Nanobody mutations at the surface of an ACB domain-containing protein

The nanobody covered a patch of the target, an ACB domain-containing protein, where two helical stretches and their adjoining loops presented hydrophobic side chains interspersed with lysines.

Target sequence: MSAQSESFQKAVEDSKKLTSKPGPTELLELYALYKVGTGEDFSKATAPGMFDMKGKAKYNAWKKVAEEDKLTPEAAQAKYVELVEKLKGTYGYDANKVPETVGA

Starting nanobody: EVQLVESGGGVVQPGGSLRLSCAASGFSIDDYVLYWYRQAAGIERELIAAIDLFNITAYVDSVKGRFTISRDNSENTMYLQMNSLRAEDTGLYYCARDAKEFYNLEPNKELIWGQGTLVTVSS

Folding the sequences together gives this model.
């Protein structure tokens, strides 16, 4: 796992405390930036089965960030932080909320 | 409260067409992956088509090119357009929904089922 910035670690925690749920596209973007930001190797990813629709969406989102955008872990961490700050503004944030599972 | 109700089944000759409907209540189809299954007499239910909220679809080879899955969010209804029907398409057709919303990205292993609508293809 690549080294994670302090701001990335905080953003990961904050993303679990949104007061409204983001849409599917935003959640897939968070997932993909997290996978690349933590240094996971897309070349080792297993392609999902034909009917695994959630798995296909996750795989394709990760592939885009890793292979099309070619983000480094550091760049993906920075974009993750940016996205979480935007989502906190759009969907609300409560530091005391019990964390929800996001992605996975 | 959560319900899926299939309709549109019937008797049709080989080569004919039917359009099945799956009316949903108690939830918005916008949030879920939806499926069509079928079950011929004496065998297990077979997954034949799936559609997600982005309208990405998947089909088994045996129906690809003949069947089209679609959804109409304003009517909260999913459809299966079945063309070029064959005797082997005879069976009970079920719609189903993932138990969890699409945005819950945990793997989903459970389904919520409809009651089924009978399709008979005979000459």
């Amino acid at each position: 796992m690549s080294a994670q910035s302090e701001s990335f670690q905080k953003a990961v925690e904050d993303s679990k405390k949104l007061t409204s749920k983001p849409g599917p596209t935003e959640l897939l973007e968070l997932y993909a930036l997290y996978k690349v930001g933590t240094g996971e190797d897309f070349s080792k990813a297993t392609a999902p089965g034909m009917f695994d629709m959630k798995g296909k969406a996750k795989y394709n989102a990760w592939k885009k960030v890793a292979e099309e955008d070619k983000l480094t872990p550091e760049a993906a961490q920075a974009k993750y932080v940016e996205l979480v700050e935007k989502l906190k503004g759009t969907y609300g944030y409560d530091a005391n909320k019990v964390p929800e599972t996001v992605g996975a | 409260e959560v319900q899926l109700v299939e309709s549109g089944g019937g008797v049709v000759q080989p080569g004919g067409s039917l359009r099945l409907s799956c009316a949903a209540s108690g939830f918005s189809i916008d949030d879920y992956v939806l499926y069509w299954y079928r079950q011929a007499a004496g065998i297990e239910r077979e997954l034949i088509a799936a559609i997600d909220l982005f309208n990405i679809t998947a089909y088994v080879d045996s129906v690809k090119g003949r069947f089209t899955i679609s959804r109409d969010n304003s009517e909260n209804t999913m459809y299966l357009q079945m063309n070029s029907l064959r005797a082997e398409d005879t069976g009970l057709y079920y719609c189903a929904r993932d138990a969890k919303e699409f945005y819950n990205l945990e793997p989903n292993k459970e389904l919520i089922w409809g009651q089924g609508t009978l399709v008979t293809v005979s000459s």

Residues are numbered sequentially along each chain, without an antibody scheme. The nanobody's CDR2 lay across target P24, L28, M50, F51 and M53, assisted by CDR1 and the framework, while CDR3 reached target K21, P24, L27, L28, K54, A57 and K58. All structures and binding effects described here came from model predictions, and experiments might show otherwise. Each mutant was made from, and compared with, the best nanobody so far, called the current lead.

1. D98→R, in CDR3, made a far poorer predicted binder than the starting design. The aspartate had lightly touched target K54, and the mutant could not be placed reliably on the target. A positive charge beside that lysine may have been repelled.

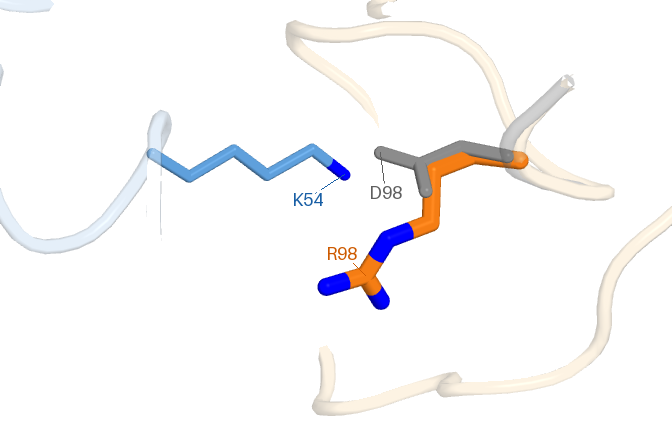
D98→R overlaid on the current lead's pose near target K54, with the old side chain gray, the new one orange and the target residue blue. Dashes in these pictures mark polar contacts in a single prediction; some don't hold up in repeat predictions, and the text doesn't count them.

2. With L53→V in CDR2, the nanobody was a better predicted binder and became the current lead. Both side chains rested against target P24, so the gain may reflect a better fit of the β-branched valine to the same partner.

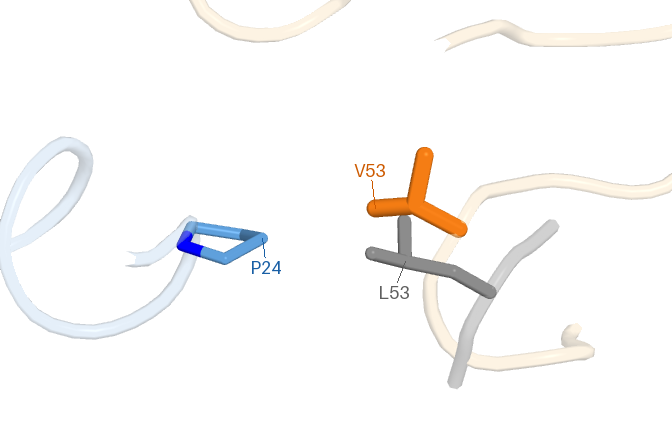
L53→V beside target P24.

3. The CDR3 mutations E101→S and N108→S together gave a better predicted binder, and both were carried forward. Position 101 gave up a salt bridge to target K21 but kept its backbone hydrogen bond to target K54, while position 108 had no stable contact in either form. These contacts did not explain the gain, and neither mutation could be credited alone.

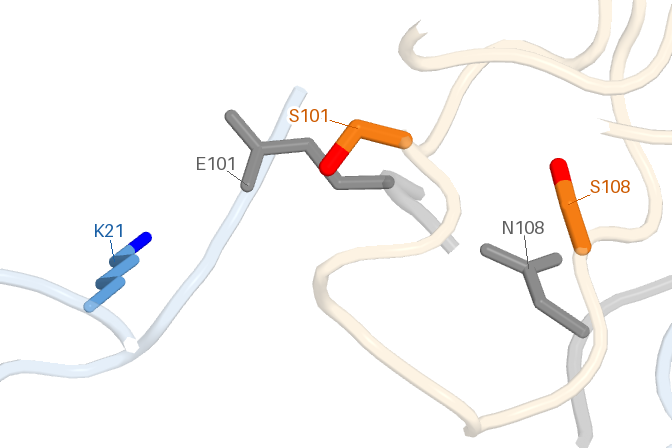
E101→S and N108→S, shown with target K21.

4. E110→D, in CDR3, left predicted binding about the same and was not kept. Neither acid engaged the target consistently, so shortening the side chain while preserving its charge probably mattered little.

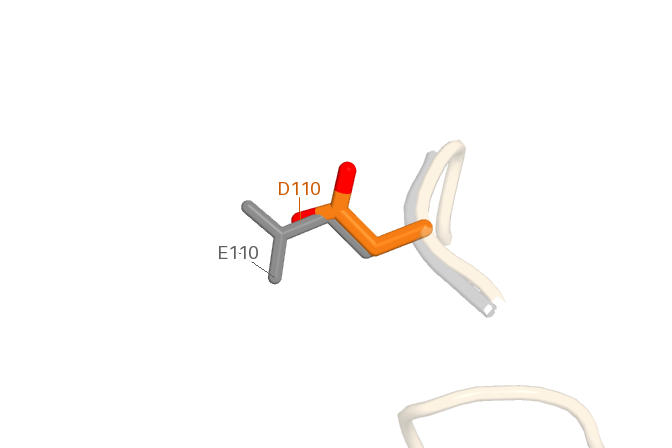
E110→D, with no target residue near enough to draw.

5. The CDR2 mutant N55→G was an equivalent predicted binder, and the current lead stood. Although it adjoined the interface residue F54, position 55 made no lasting target contact with or without its side chain.

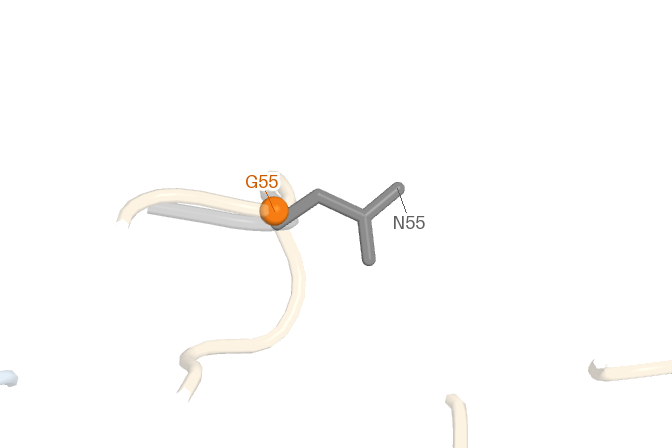
N55→G, with no target residue within drawing range.

6. Combining F102→R and N104→F in CDR3 produced a far poorer predicted binder. F102 had packed against target P24, K54 and A57, of which arginine retained only P24. Position 104 kept its backbone hydrogen bond to target K54, and binder V33 gained contact with that lysine. Exchanging an aromatic ring for a positive charge near K54 was a plausible cause, although the two mutations were not separated.

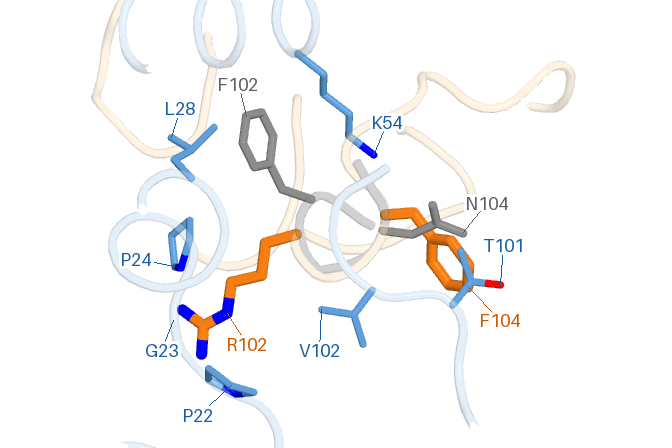
F102→R and N104→F among target residues including P24, L28 and K54.

7. N104→V alone yielded a poorer predicted binder. The backbone hydrogen bond to target K54 survived, and framework V60 gained contact with target F51, so no lost contact accounted for the decline. Asparagine may suit the local shape of CDR3 better.

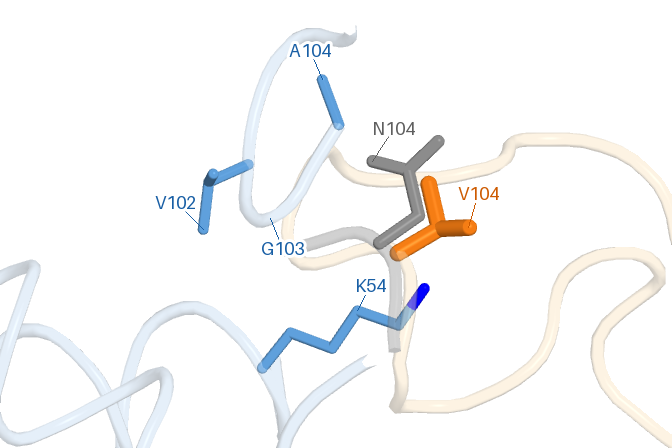
N104→V with target K54, V102, G103 and A104.

8. A far poorer predicted binder resulted from Y32→R in CDR1. Neither residue contacted the target steadily, although binder A58 lost target M53 and binder V60 gained target F51. Such modest shifts hardly explained the drop; the tyrosine may have supported the binding loops indirectly.

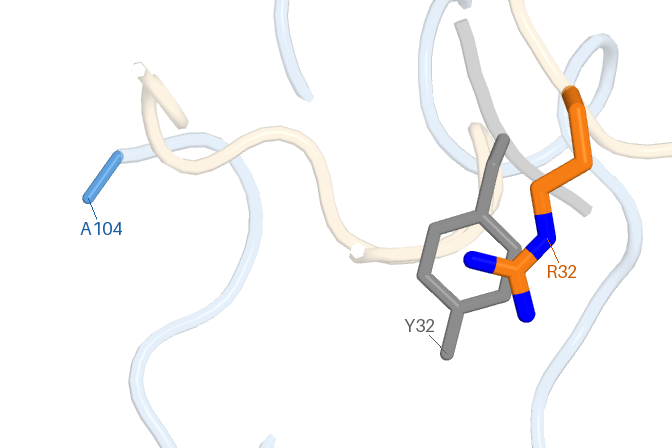
Y32→R near target A104.

9. The CDR2 mutant A58→I was a much poorer predicted binder. Alanine had nestled against target M50, F51 and M53, whereas isoleucine lost M50. Target F51 also lost contact with binder A50 while gaining binder V60, suggesting that the added bulk disturbed a closely fitted hydrophobic patch.

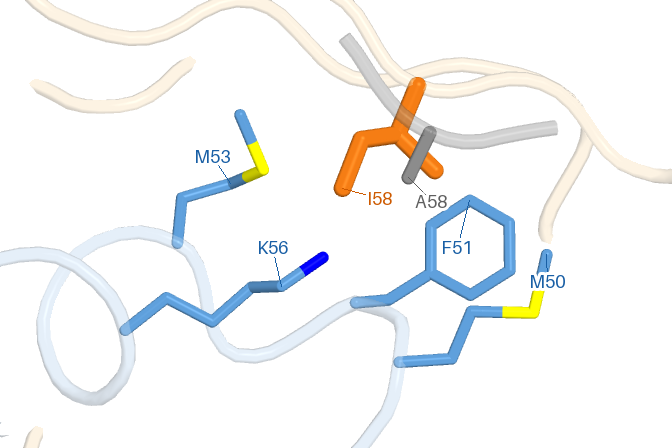
A58→I with target M50, F51, M53 and K56.

10. R97→M with L105→E, both in CDR3, gave a far poorer predicted binder, for which no reliable complex emerged. R97 had made no stable target contact, but L105 had lain against target L27, L28 and K58, with a backbone hydrogen bond to K58. Burying a carboxylate among those leucines was the likelier fault, though R97→M may have contributed.

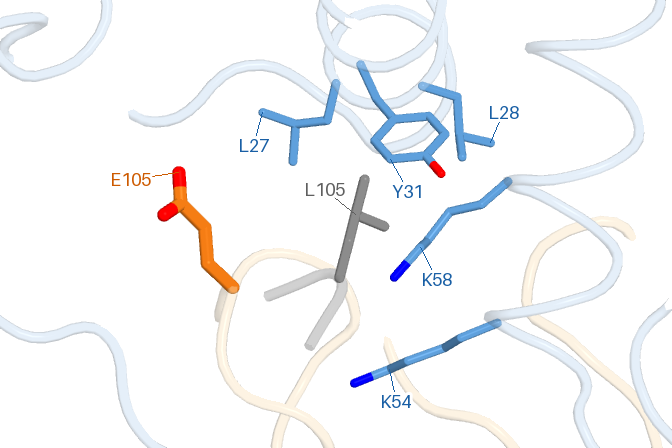
L105→E overlaid on the current lead's pose, with target L27, L28, Y31, K54 and K58.

11. The mutant carrying A50→V in CDR2 and A99→I in CDR3 was a poorer predicted binder. Position 50 still met target F51 and M53, and position 99 remained without a steady partner. Binder V60 gained target F51, but binder A58 lost target M50 and M53. Valine may have crowded this patch, although its effect was not isolated.

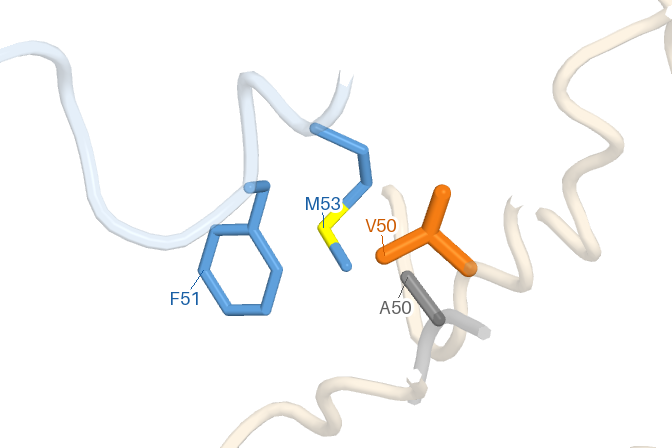
A50→V beside target F51 and M53.

12. On its own, L105→Q made a far poorer predicted binder. Leucine had packed against target L27, L28 and K58, whereas the glutamine mutant had no dependable binding geometry. Because a neutral polar residue was enough to do this, lost hydrophobic packing could account for both this result and that of the glutamate mutant.

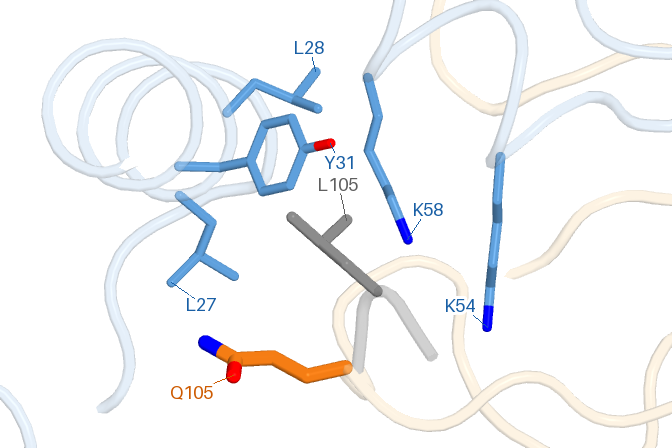
L105→Q overlaid on the current lead's pose, with target L27, L28, Y31, K54 and K58.

13. V53→I in CDR2 gave a comparable predicted binder, so valine stayed. Isoleucine maintained the contact with target P24, although binder F54 lost its own. Since isoleucine matched valine while the equally large leucine had done less well, β-branching appeared to matter more than size.

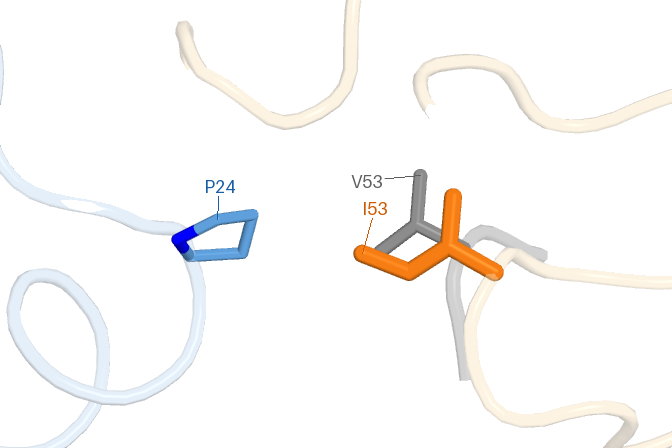
V53→I beside target P24.

14. Together, Y32→S in CDR1 and Y59→E in CDR2 produced a poorer predicted binder. Position 32 still lacked a stable contact, and position 59 only grazed target M50 and F51 before and after. As with Y32→R, binder A58 lost target M53 and binder V60 gained target F51. This was compatible with a supporting role for Y32, but either mutation could have been responsible.

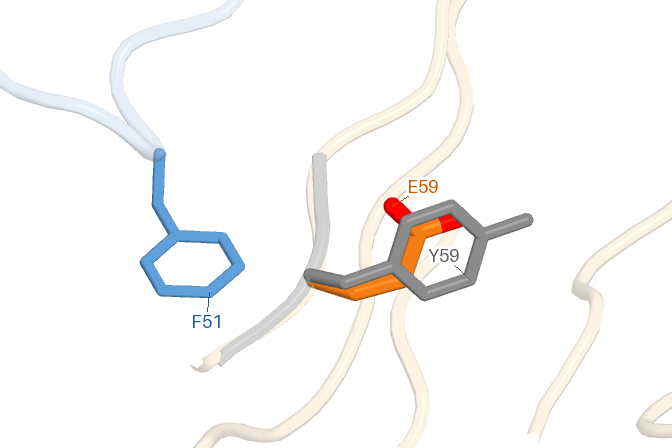
Y59→E near target F51.

15. After I56→D in CDR2, the nanobody was neither a better nor a poorer predicted binder, and the current lead was retained. Both residues merely brushed target M53, and binder A58 lost its contact with that methionine. Position 56 was probably exposed enough to tolerate a charge.

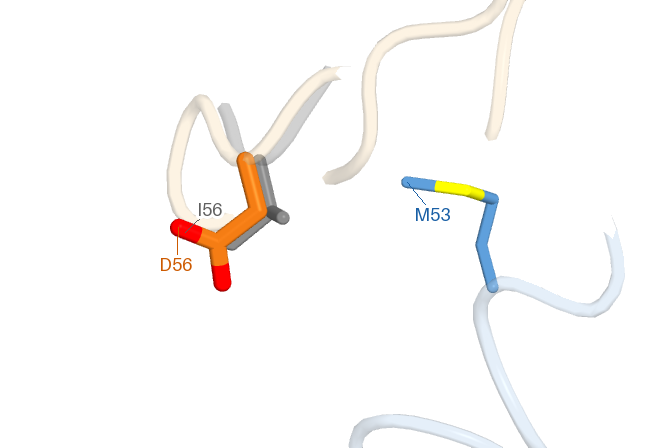
I56→D near target M53.

16. Y103→R in CDR3 made a better predicted binder, which became the current lead. Tyrosine had spread over target K21, P22, G23, P24 and L27. Arginine packed only against K21 but formed a hydrogen bond to its backbone, and binder V60 gained target F51. That bond may have outweighed the lost packing, since arginine can donate to a backbone carbonyl even when it belongs to a lysine.

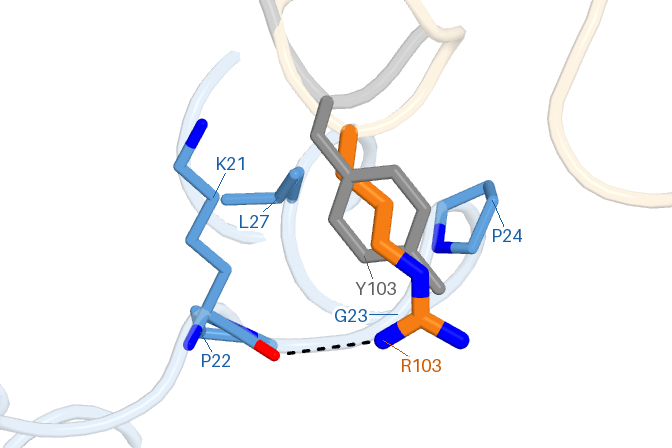
Y103→R with target K21, P22, G23, P24 and L27.

17. Pairing the CDR2 reversion V53→L with N104→D in CDR3 gave a poorer predicted binder. The two positions kept their respective contacts with target P24 and K54. Elsewhere, binder D98 lost a salt bridge that it made to target K54 in the current lead, and binder F54 and A58 lost some packing while I56, F102 and R103 gained some. The decline agreed with the earlier results at both positions and could not be assigned to either.

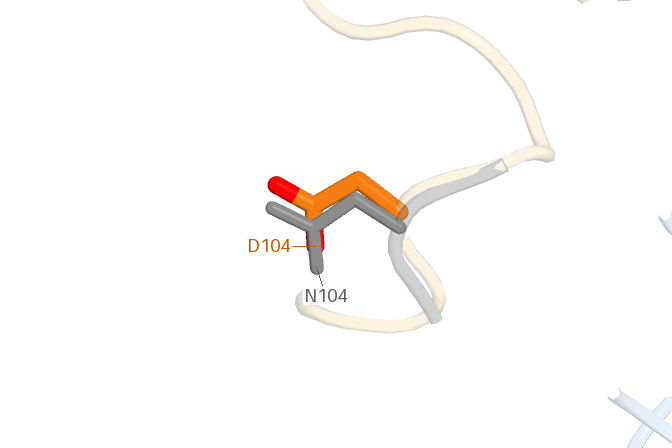
N104→D, with no target residue close enough to draw.

18. The CDR3 double mutant D98→Y and F102→E was a far poorer predicted binder. Tyrosine abolished the salt bridge from position 98 to target K54. Glutamate formed its own bridge to K54 and still touched target P24, but lost target A57. The relocated charge apparently could not replace the original pairing of acid and aromatic ring.

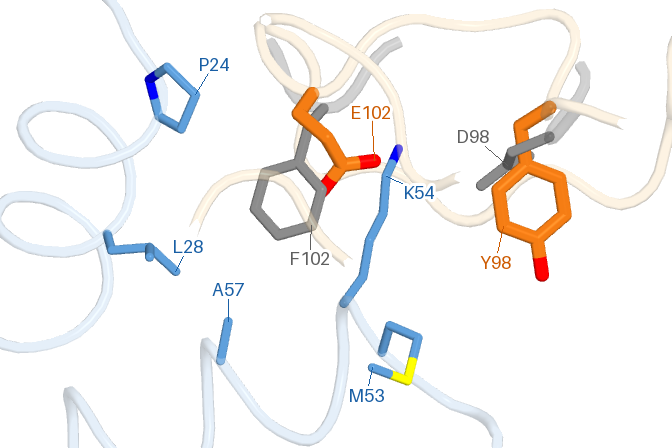
D98→Y and F102→E with target P24, L28, M53, K54 and A57.

19. F54→Q and A58→M, both in CDR2, left a far poorer predicted binder with no trustworthy placement on the target. F54 had covered target P24 and L28, and A58 had fitted against target M50, F51 and M53. Lost aromatic packing, crowding at position 58, or both may have been responsible.

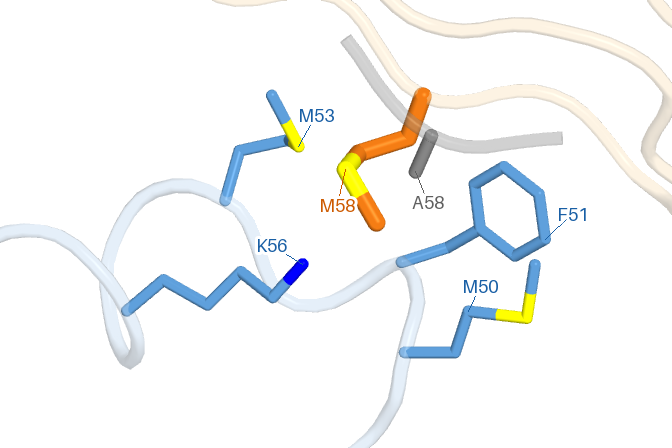
A58→M overlaid on the current lead's pose, with target M50, F51, M53 and K56.

The best design overall was mutant 16, which carried L53→V, E101→S, Y103→R and N108→S. It was a far better predicted binder than the starting nanobody, and its interface was modelled with confidence.

Final nanobody: EVQLVESGGGVVQPGGSLRLSCAASGFSIDDYVLYWYRQAAGIERELIAAIDVFNITAYVDSVKGRFTISRDNSENTMYLQMNSLRAEDTGLYYCARDAKSFRNLEPSKELIWGQGTLVTVSS

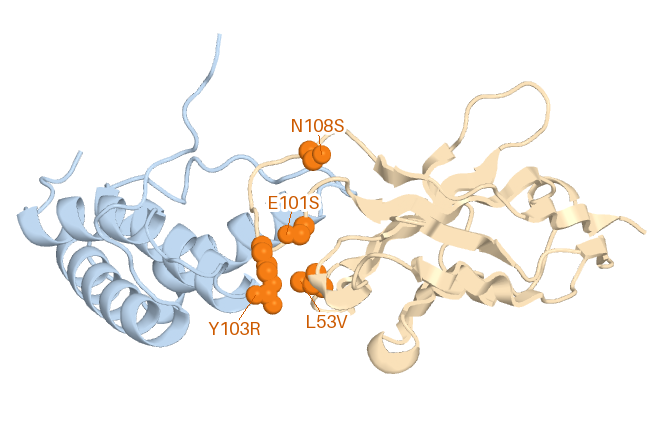
The final complex, with the target pale blue, the nanobody pale orange and the side chains that differ from the start as orange spheres.

Taken together, the predictions favored a binder with hydrophobic side chains on the target's helices: L105 against target L27, L28 and K58, and a β-branched residue at position 53 against target P24. Binder F54 and F102 added aromatic packing, although each was replaced only in double mutants. Against target M50, F51 and M53, small residues were favored at binder position 58 and probably at 50, surrounded by binder V33, L47, D52 and V60.

The favored polar contacts centered on two target lysines. K54 received a salt bridge from binder D98 and backbone hydrogen bonds from S101, N104 and E106, while the backbone of K21 paired with binder R103. The substitutions tried at binder positions 55, 56 and 110 made little difference. The predictions argued against a polar residue at 105, added bulk at 58, arginine at 98, and replacing Y32 or N104, whose value was not evident from their contacts alone.